Mutating a Minibinder Against Ribosomal Protein uL5

The target was the bacterial large ribosomal subunit protein uL5.

Target sequence: MSLMSTYYQKVAPKLMEEFGVKNALALPRIEKVVINVGAAEALSSKDVLEKIKEQIAIITGQRPRITEAKKSISTFKLKEGDPIGVMVTLRGKMAWDFIEKFAKIIAPRIRDFRGLPDEKFDVRGNYSFGMTEQILFPQIDYAKVDKIRGLVFTIVIKNGDPEKSKKLLELLGLPFKK

Starting binder sequence: DEELEFHIKEALFMLMLVRKSKNSDNIKIDFEIDDEEVLKLKLKDGIVKVKYYDNGELVKIQVMTLEEVKRIPEQ

Here is the predicted structure of the unmutated complex.
């Protein structure tokens, strides 16, 4: 059973009971997953940005876009429009597949893993997690990696708050610390 | 389009969840895919109609029986 099917058939009814929600449209649900890789040091090499884009496309199945500086920052010699990272927004199947892969495959591979931190929810119930190594993803060929890079993903949850969103993600199989 | 088919499948799961929670066979829902894309679903008289809108323009209509929709979780 896919993670999406699990949500609608098992998780959503349980959330309705636990939080007293009578209208299923008001339940917290996965809206999208936003993945970001910061690459300000890549200003000197467009090849680095293309390598990052290829790695994220392999991990997610979707081609990302380059993020740009919104304002000039003279301290870091950044100009408005300069590339500072790579991002992708996953929706639908791609979002569900990423969450499932993370929960079942990636999280267990994190060194000294004691569970996901539960303080990374914002006031709207979105969850963010930073990874230090992209090589934890099995689709990445370690032999072809030019540099070990981190990434941050944010699970954007519609109708969420910290309590409901944590319960949602726990029921979907994300291993939060106890 | 496989992406649209996934979004329609998810919206149909939501429709069935709403149907059960309201104990009603007369349901309308809007399922937002993206900023500019929405699925409008209607269940009435045993018929499910799915309308796909892109930038406010109706692009596709799909009609199914309620019994066909009930079989989707079995896949």
């Amino acid at each position: 059973m896919s993670l999406m099917s699990t949500y609608y058939q098992k998780v959503a009814p349980k959330l309705m009971e636990e939080f007293g929600v009578k209208n299923a449209l008001a339940l917290p649900r996965i809206e999208k997953v936003v993945i970001n890789v910061g690459a300000a040091e890549a200003l000197s090499s467009k090849d680095v940005l293309e390598k990052i884009k290829e790695q994220i496309a392999i991990i997610t199945g979707q081609r990302p876009r380059i993020t740009e500086a919104k304002k000039s920052i003279s301290t870091f010699k950044l100009k408005e429009g300069d590339p500072i990272g790579v991002m992708v927004t996953l929706r639908g199947k791609m979002a569900w597949d990423f969450i499932e892969k993370f929960a079942k495959i990636i999280a267990p591979r994190i060194r000294d893993f004691r569970g996901l931190p539960d303080e990374k929810f914002d006031v709207r119930g979105n969850y963010s997690f930073g990874m230090t190594e992209q090589i934890l993803f099995p689709q990445i060929d370690y032999a072809k990696v030019d540099k070990i890079r981190g990434l941050v993903f944010t699970i954007v949850i519609k109708n969420g708050d910290p309590e409901k969103s944590k319960k949602l993600l726990e029921l979907l199989g994300l291993p939060f610390k106890k | 389009d496989e992406e649209l088919e996934f979004h329609i499948k998810e919206a149909l799961f939501m429709l069935m969840l709403v149907r059960k929670s309201k104990n009603s066979d007369n349901i309308k829902i809007d399922f937002e895919i993206d900023d500019e894309e929405v699925l409008k679903l209607k269940l009435k008289d045993g018929i499910v109609k799915v309308k796909y809108y892109d930038n406010g323009e109706l692009v596709k209509i799909q009609v199914m029986t309620l019994e066909e929709v009930k079989r989707i979780p079995e896949q």

All structures and binding outcomes described here were computed by a model, and none was measured.

The first mutant, F6L+K22H+F31P, was far less likely to bind than the starting design, by the model. Binder F6, in the first helix, had rested against target M4, G92, K93 and W96. Binder K22 had grazed target N23, and F31, in the first strand, had lain against target R29. The mutant had no reliable docked position. Leucine offers less surface than phenylalanine, and proline disrupts strand hydrogen bonding, but neither effect was isolated. The starting sequence remained the working design.

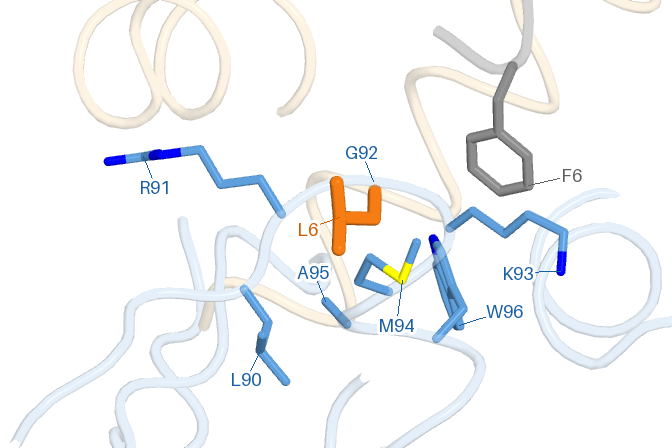
F6L overlaid on the earlier pose near target G92, K93 and W96, with the old side chain gray, the new one orange and target residues blue. The close-ups each come from a single predicted structure, whose polar contacts are dashed; only those that persist from model to model count as bonds in the text.

E32K left the predicted likelihood of binding about the same. In the binder's first strand, E32 had formed a salt bridge with target K158, whereas the lysine made a backbone hydrogen bond to target R29. Tolerance of a charge reversal suggested that the salt bridge contributed little. The mutation was not kept.

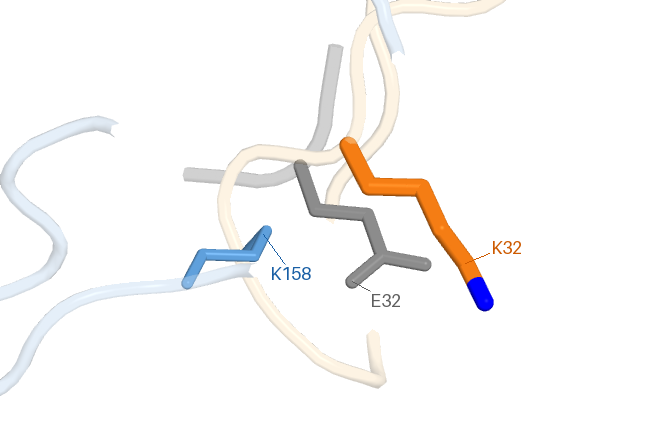
E32K beside target K158.

With H7Y+K22E+M64Y, the model judged binding much less likely. Binder H7 had only brushed target R91 and G92, K22 had skimmed target N23, and M64, in the fourth strand, had no persistent target contact. The mutant could not be placed with confidence and was discarded. Such sparse original contacts did not explain so large a loss.

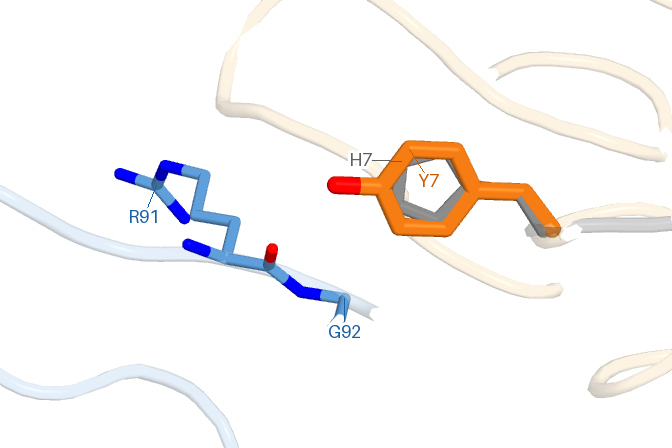
H7Y near target R91 and G92.

K22Q made the binder more likely to bind, according to the model, and gave a new working design. At this position in the first helix, lysine and glutamine both made only glancing contact with N23 in a target loop. The mutation removed a positive charge while keeping a polar side chain, but the contacts did not reveal why that helped.

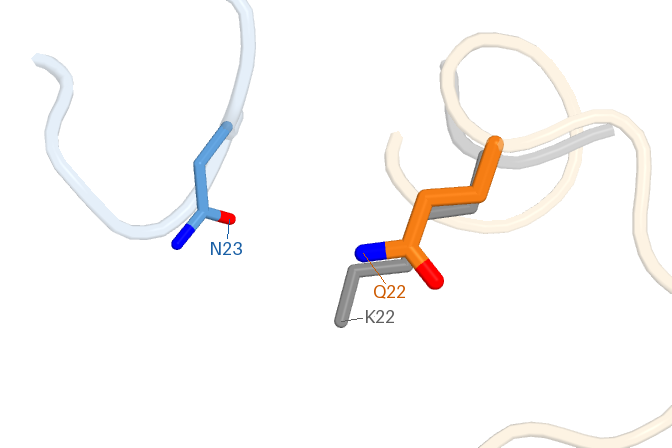
K22Q beside target N23.

F13M+L17Y+Q22H+F31E was predicted to be far less likely to bind than the working design. Binder F13 had covered M4, S5, Y8 and Q9 on the target's first helix, and L17 had sat against target A24. Binder Q22 had grazed target N23, while F31 had leaned on target R29. No dependable arrangement emerged for the mutant, which was dropped. A bulky tyrosine at 17 may have crowded the interface, though any of the mutations could have contributed.

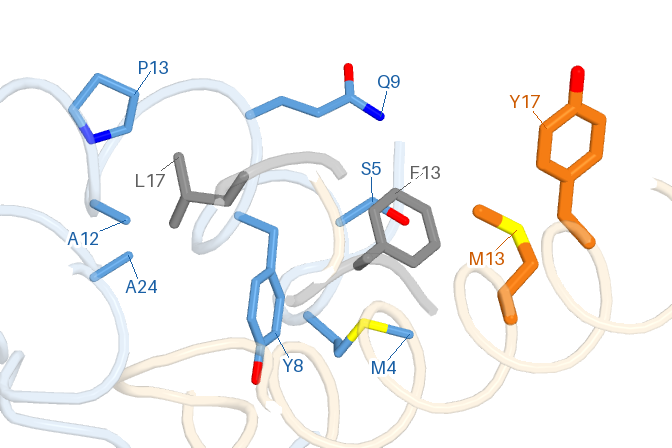
F13M and L17Y overlaid on the earlier pose, with target M4, S5, Y8, Q9, A12 and A24.

F13L, in the binder's first helix, was about as likely to bind as the working design, by the model. Leucine held on to target M4 and Y8 but no longer reached S5 or Q9, and binder S21 picked up contact with target M16. Hydrophobic contact with M4 and Y8 therefore seemed sufficient here, even without an aromatic ring. F13 was retained.

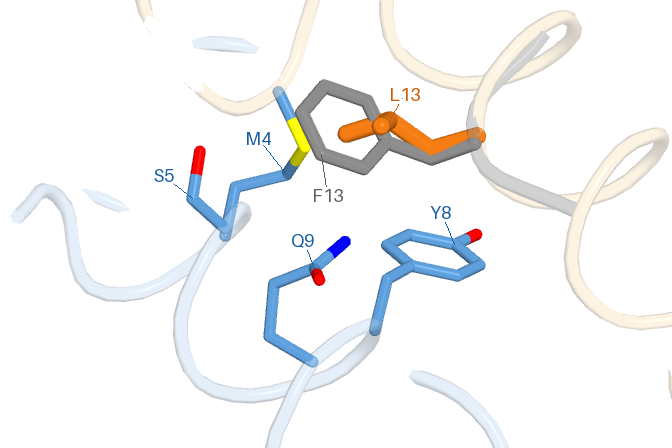
F13L beside target M4, S5, Y8 and Q9.

Y53F made no appreciable difference to the modelled chance of binding. It removed a hydroxyl group from the binder's third strand, where neither residue made lasting contact with the target. The neutral result suited a position outside the interface, and Y53 stayed.

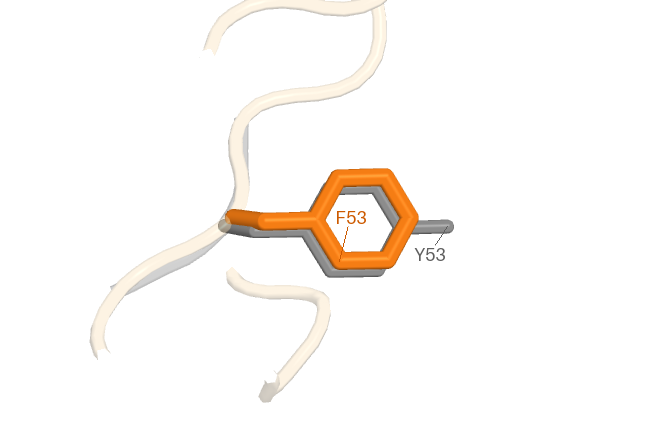
Y53F, with no target residue close enough to be drawn.

The model rated F6E+E10L+F13P+F31R far less likely to bind. Binder F6 had lain against target M4, G92, K93 and W96, and F13 against target M4, S5, Y8 and Q9. Between them, E10 had touched target M4 and Y8 and hydrogen-bonded to Y8, while binder F31 had met target R29. The mutant had no convincing docked position and was set aside. It put a charge beside hydrophobic groups, removed a hydrogen bond acceptor, placed proline within a helix and brought like charges together, any of which might have hurt.

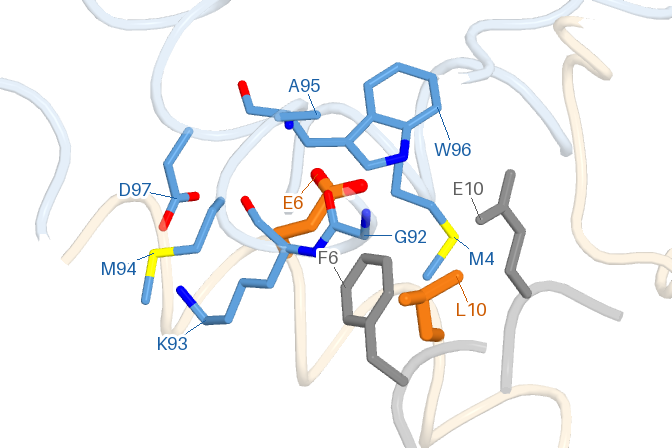
F6E and E10L overlaid on the earlier pose near target M4, G92, K93 and W96.

For H7Y+L17F+F31W, binding again became much less likely in the model. Binder H7 had brushed target G92, L17 had contacted target A24, and F31 had contacted target R29. Each replacement was a larger aromatic residue, so crowding was a plausible cause, but there was no reliable structure of the complex to confirm it. H7Y had now appeared in two unfavorable combinations without being tested alone. The working design was unchanged.

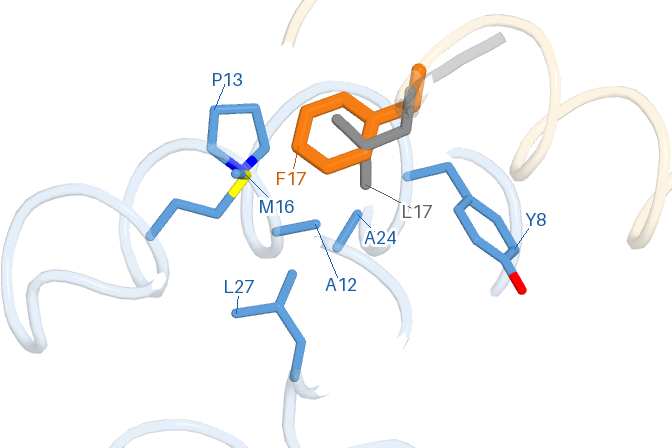
L17F among target Y8, A12, M16, A24 and L27.

E10L alone left the binder far less likely to bind, by the model, and was not adopted. From the binder's first helix, the glutamate had rested against target M4 and Y8 and formed a hydrogen bond with Y8. With leucine there, the model found no trustworthy binding position. Leucine can supply hydrophobic contact but has no side-chain acceptor for a tyrosine hydroxyl, so the polar interaction was probably important. This mutation could by itself have accounted for the loss in F6E+E10L+F13P+F31R.

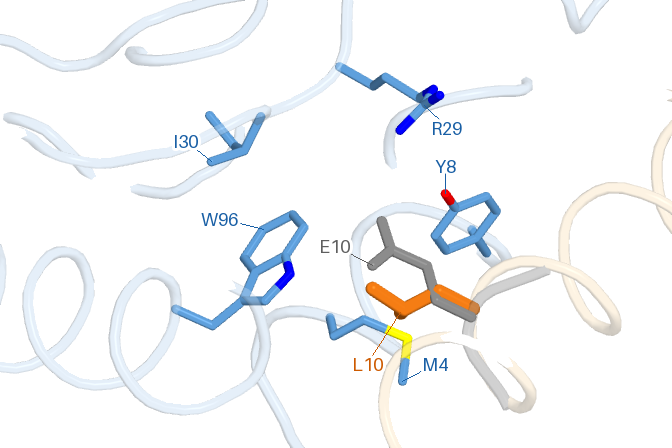
E10L overlaid on the earlier pose near target M4, Y8, R29 and W96.

After P73K, the predicted chance of binding was essentially unchanged. Proline and lysine, in the binder's second helix, each only grazed target Q9. This peripheral position apparently had room for a flexible, charged side chain but gained nothing from it. The mutation was not carried forward.

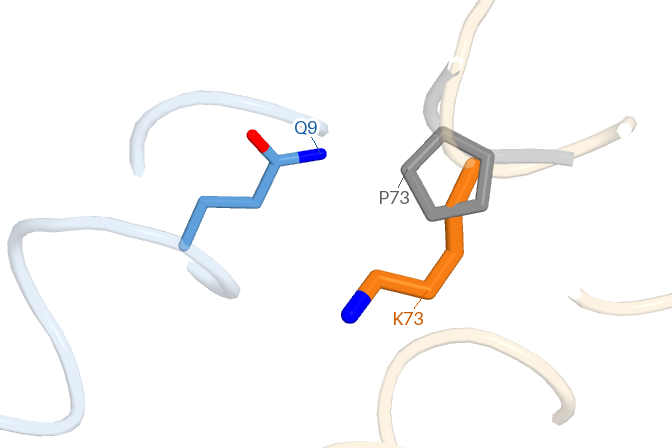
P73K beside target Q9.

E10K+F13I+M14W+E32I came out of the model far less likely to bind. Binder E10 had hydrogen-bonded to target Y8, F13 had covered the target's first helix, and M14 had nestled against target Y8, A24 and L25. Binder E32 had paired with target K158 and made a backbone hydrogen bond to R29. The mutant lacked a credible docked position and was rejected. Losing the glutamate at 10 was a reasonable suspect, given E10L, although the bulk of W14 or the other mutations might also have mattered.

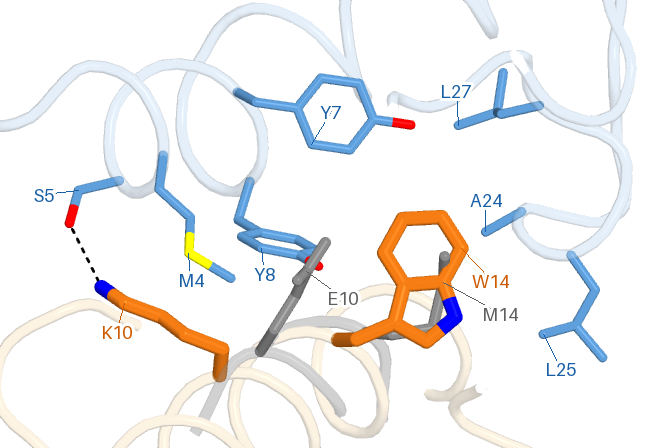
M14W and E10K near target M4, Y8, A24 and L25.

H7A+N23G+Q62R+P73L was more likely to bind, by the model, and became the working design. Alanine at 7 gave up the histidine's faint contact with target G92. Binder positions 23, in a loop, and 62, in the fourth strand, had no persistent target contact before or after, and L73 grazed target Q9 as proline had. Elsewhere, binder M14 lost contact with target A24, and binder F31 and E32 lost theirs with target R29. The contacts thus did not explain the gain. Alanine suits helices and glycine eases tight turns, so an effect on the binder's own fold was possible, but no single mutation could be credited.

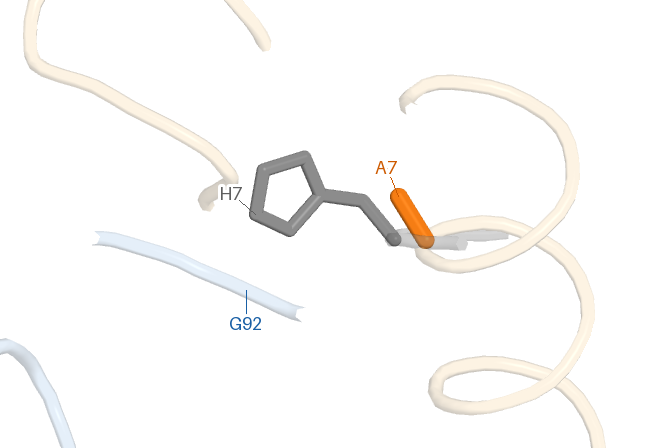
H7A near target G92.

K9L left the binder neither more nor less likely to bind in the model. In the binder's first helix, both lysine and leucine lay against target M4. The hydrocarbon portion of lysine probably already provided what the methionine needed. K9 remained in the working design.

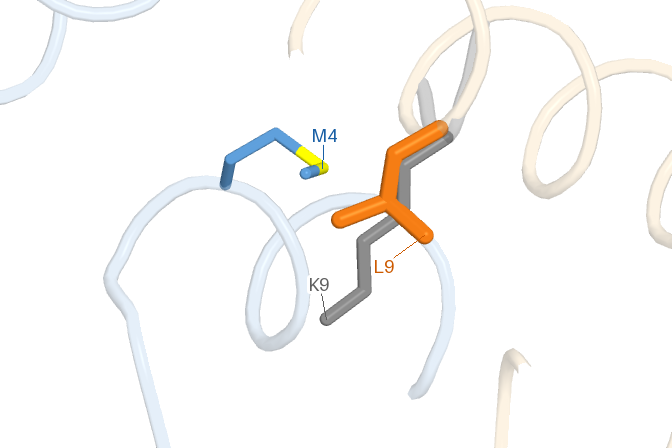
K9L as a single mutation beside target M4.

The combination K9L+Q22L+E37R made binding more likely, by the model, and was kept. Binder L9 preserved the contact with target M4, and R37, in the second strand, had no lasting target contact, like the glutamate before it. Binder L22 now sat firmly against target N23, which glutamine had merely brushed. Next to it, binder S21 gained contact with target A24 and a hydrogen bond to its backbone. Meanwhile, binder M14 lost contact with target L25, and the salt bridge from binder E32 to target K158 disappeared. Since K9L alone had been neutral, a closer fit around positions 21 and 22 was a plausible explanation, though Q22L and E37R were never separated.

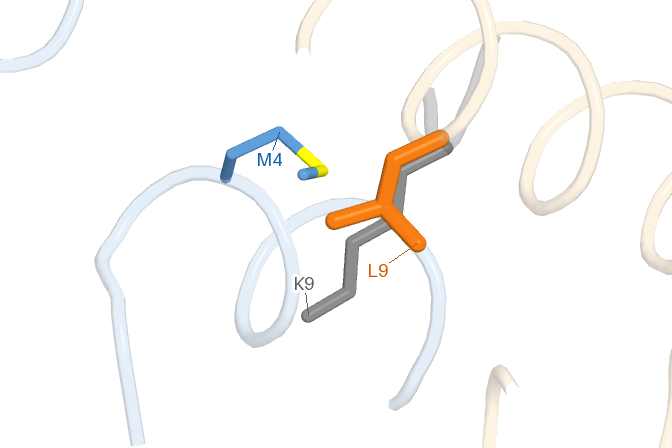
K9L, from the combined mutant, beside target M4.

This mutant was the best design overall, differing from the start by H7A+K9L+K22L+N23G+E37R+Q62R+P73L. By the model, it was far more likely to bind than the starting design, and its interface was predicted with confidence.

Final binder sequence: DEELEFAILEALFMLMLVRKSLGSDNIKIDFEIDDERVLKLKLKDGIVKVKYYDNGELVKIRVMTLEEVKRILEQ

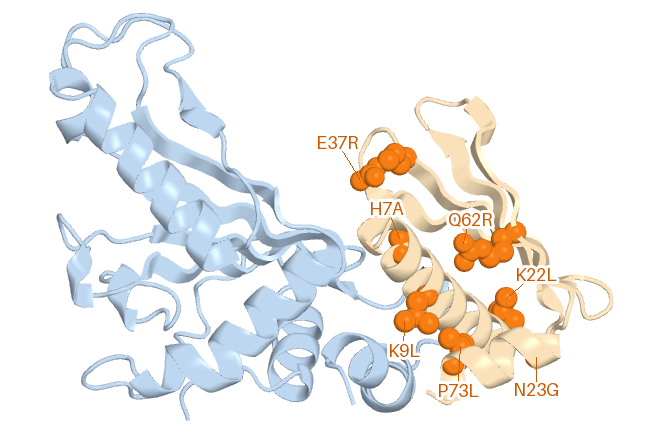
The whole final complex, with the target pale blue, the binder pale orange and side chains that differ from the start shown as orange spheres.

The predictions favored an interface carried mainly by the binder's first helix. The clearest preference was for glutamate at 10, which in the final design hydrogen-bonded to target Y8 and W96. Hydrophobic side chains surrounded it: F6 against target M4, G92, K93 and W96, phenylalanine or leucine at 13 against target M4 and Y8, and M14 against target Y8 and R29. Position 9 accepted lysine or leucine beside target M4. Farther along, binder L17 met target A12 and A24, and binder V18 and I29 met target L25. The favored design also had a small polar S21 bonding to the target A24 backbone and L22 against target N23, with D34 touching target R91. The salt bridge to target K158 appeared dispensable.

Above all, the predictions argued against trading the glutamate at 10 for a hydrophobic residue such as leucine. Larger aromatics at 7, 14 and 17, a smaller or charged residue at 6, and proline at 13 or 31 also warranted caution, although these were seen only in unfavorable combinations.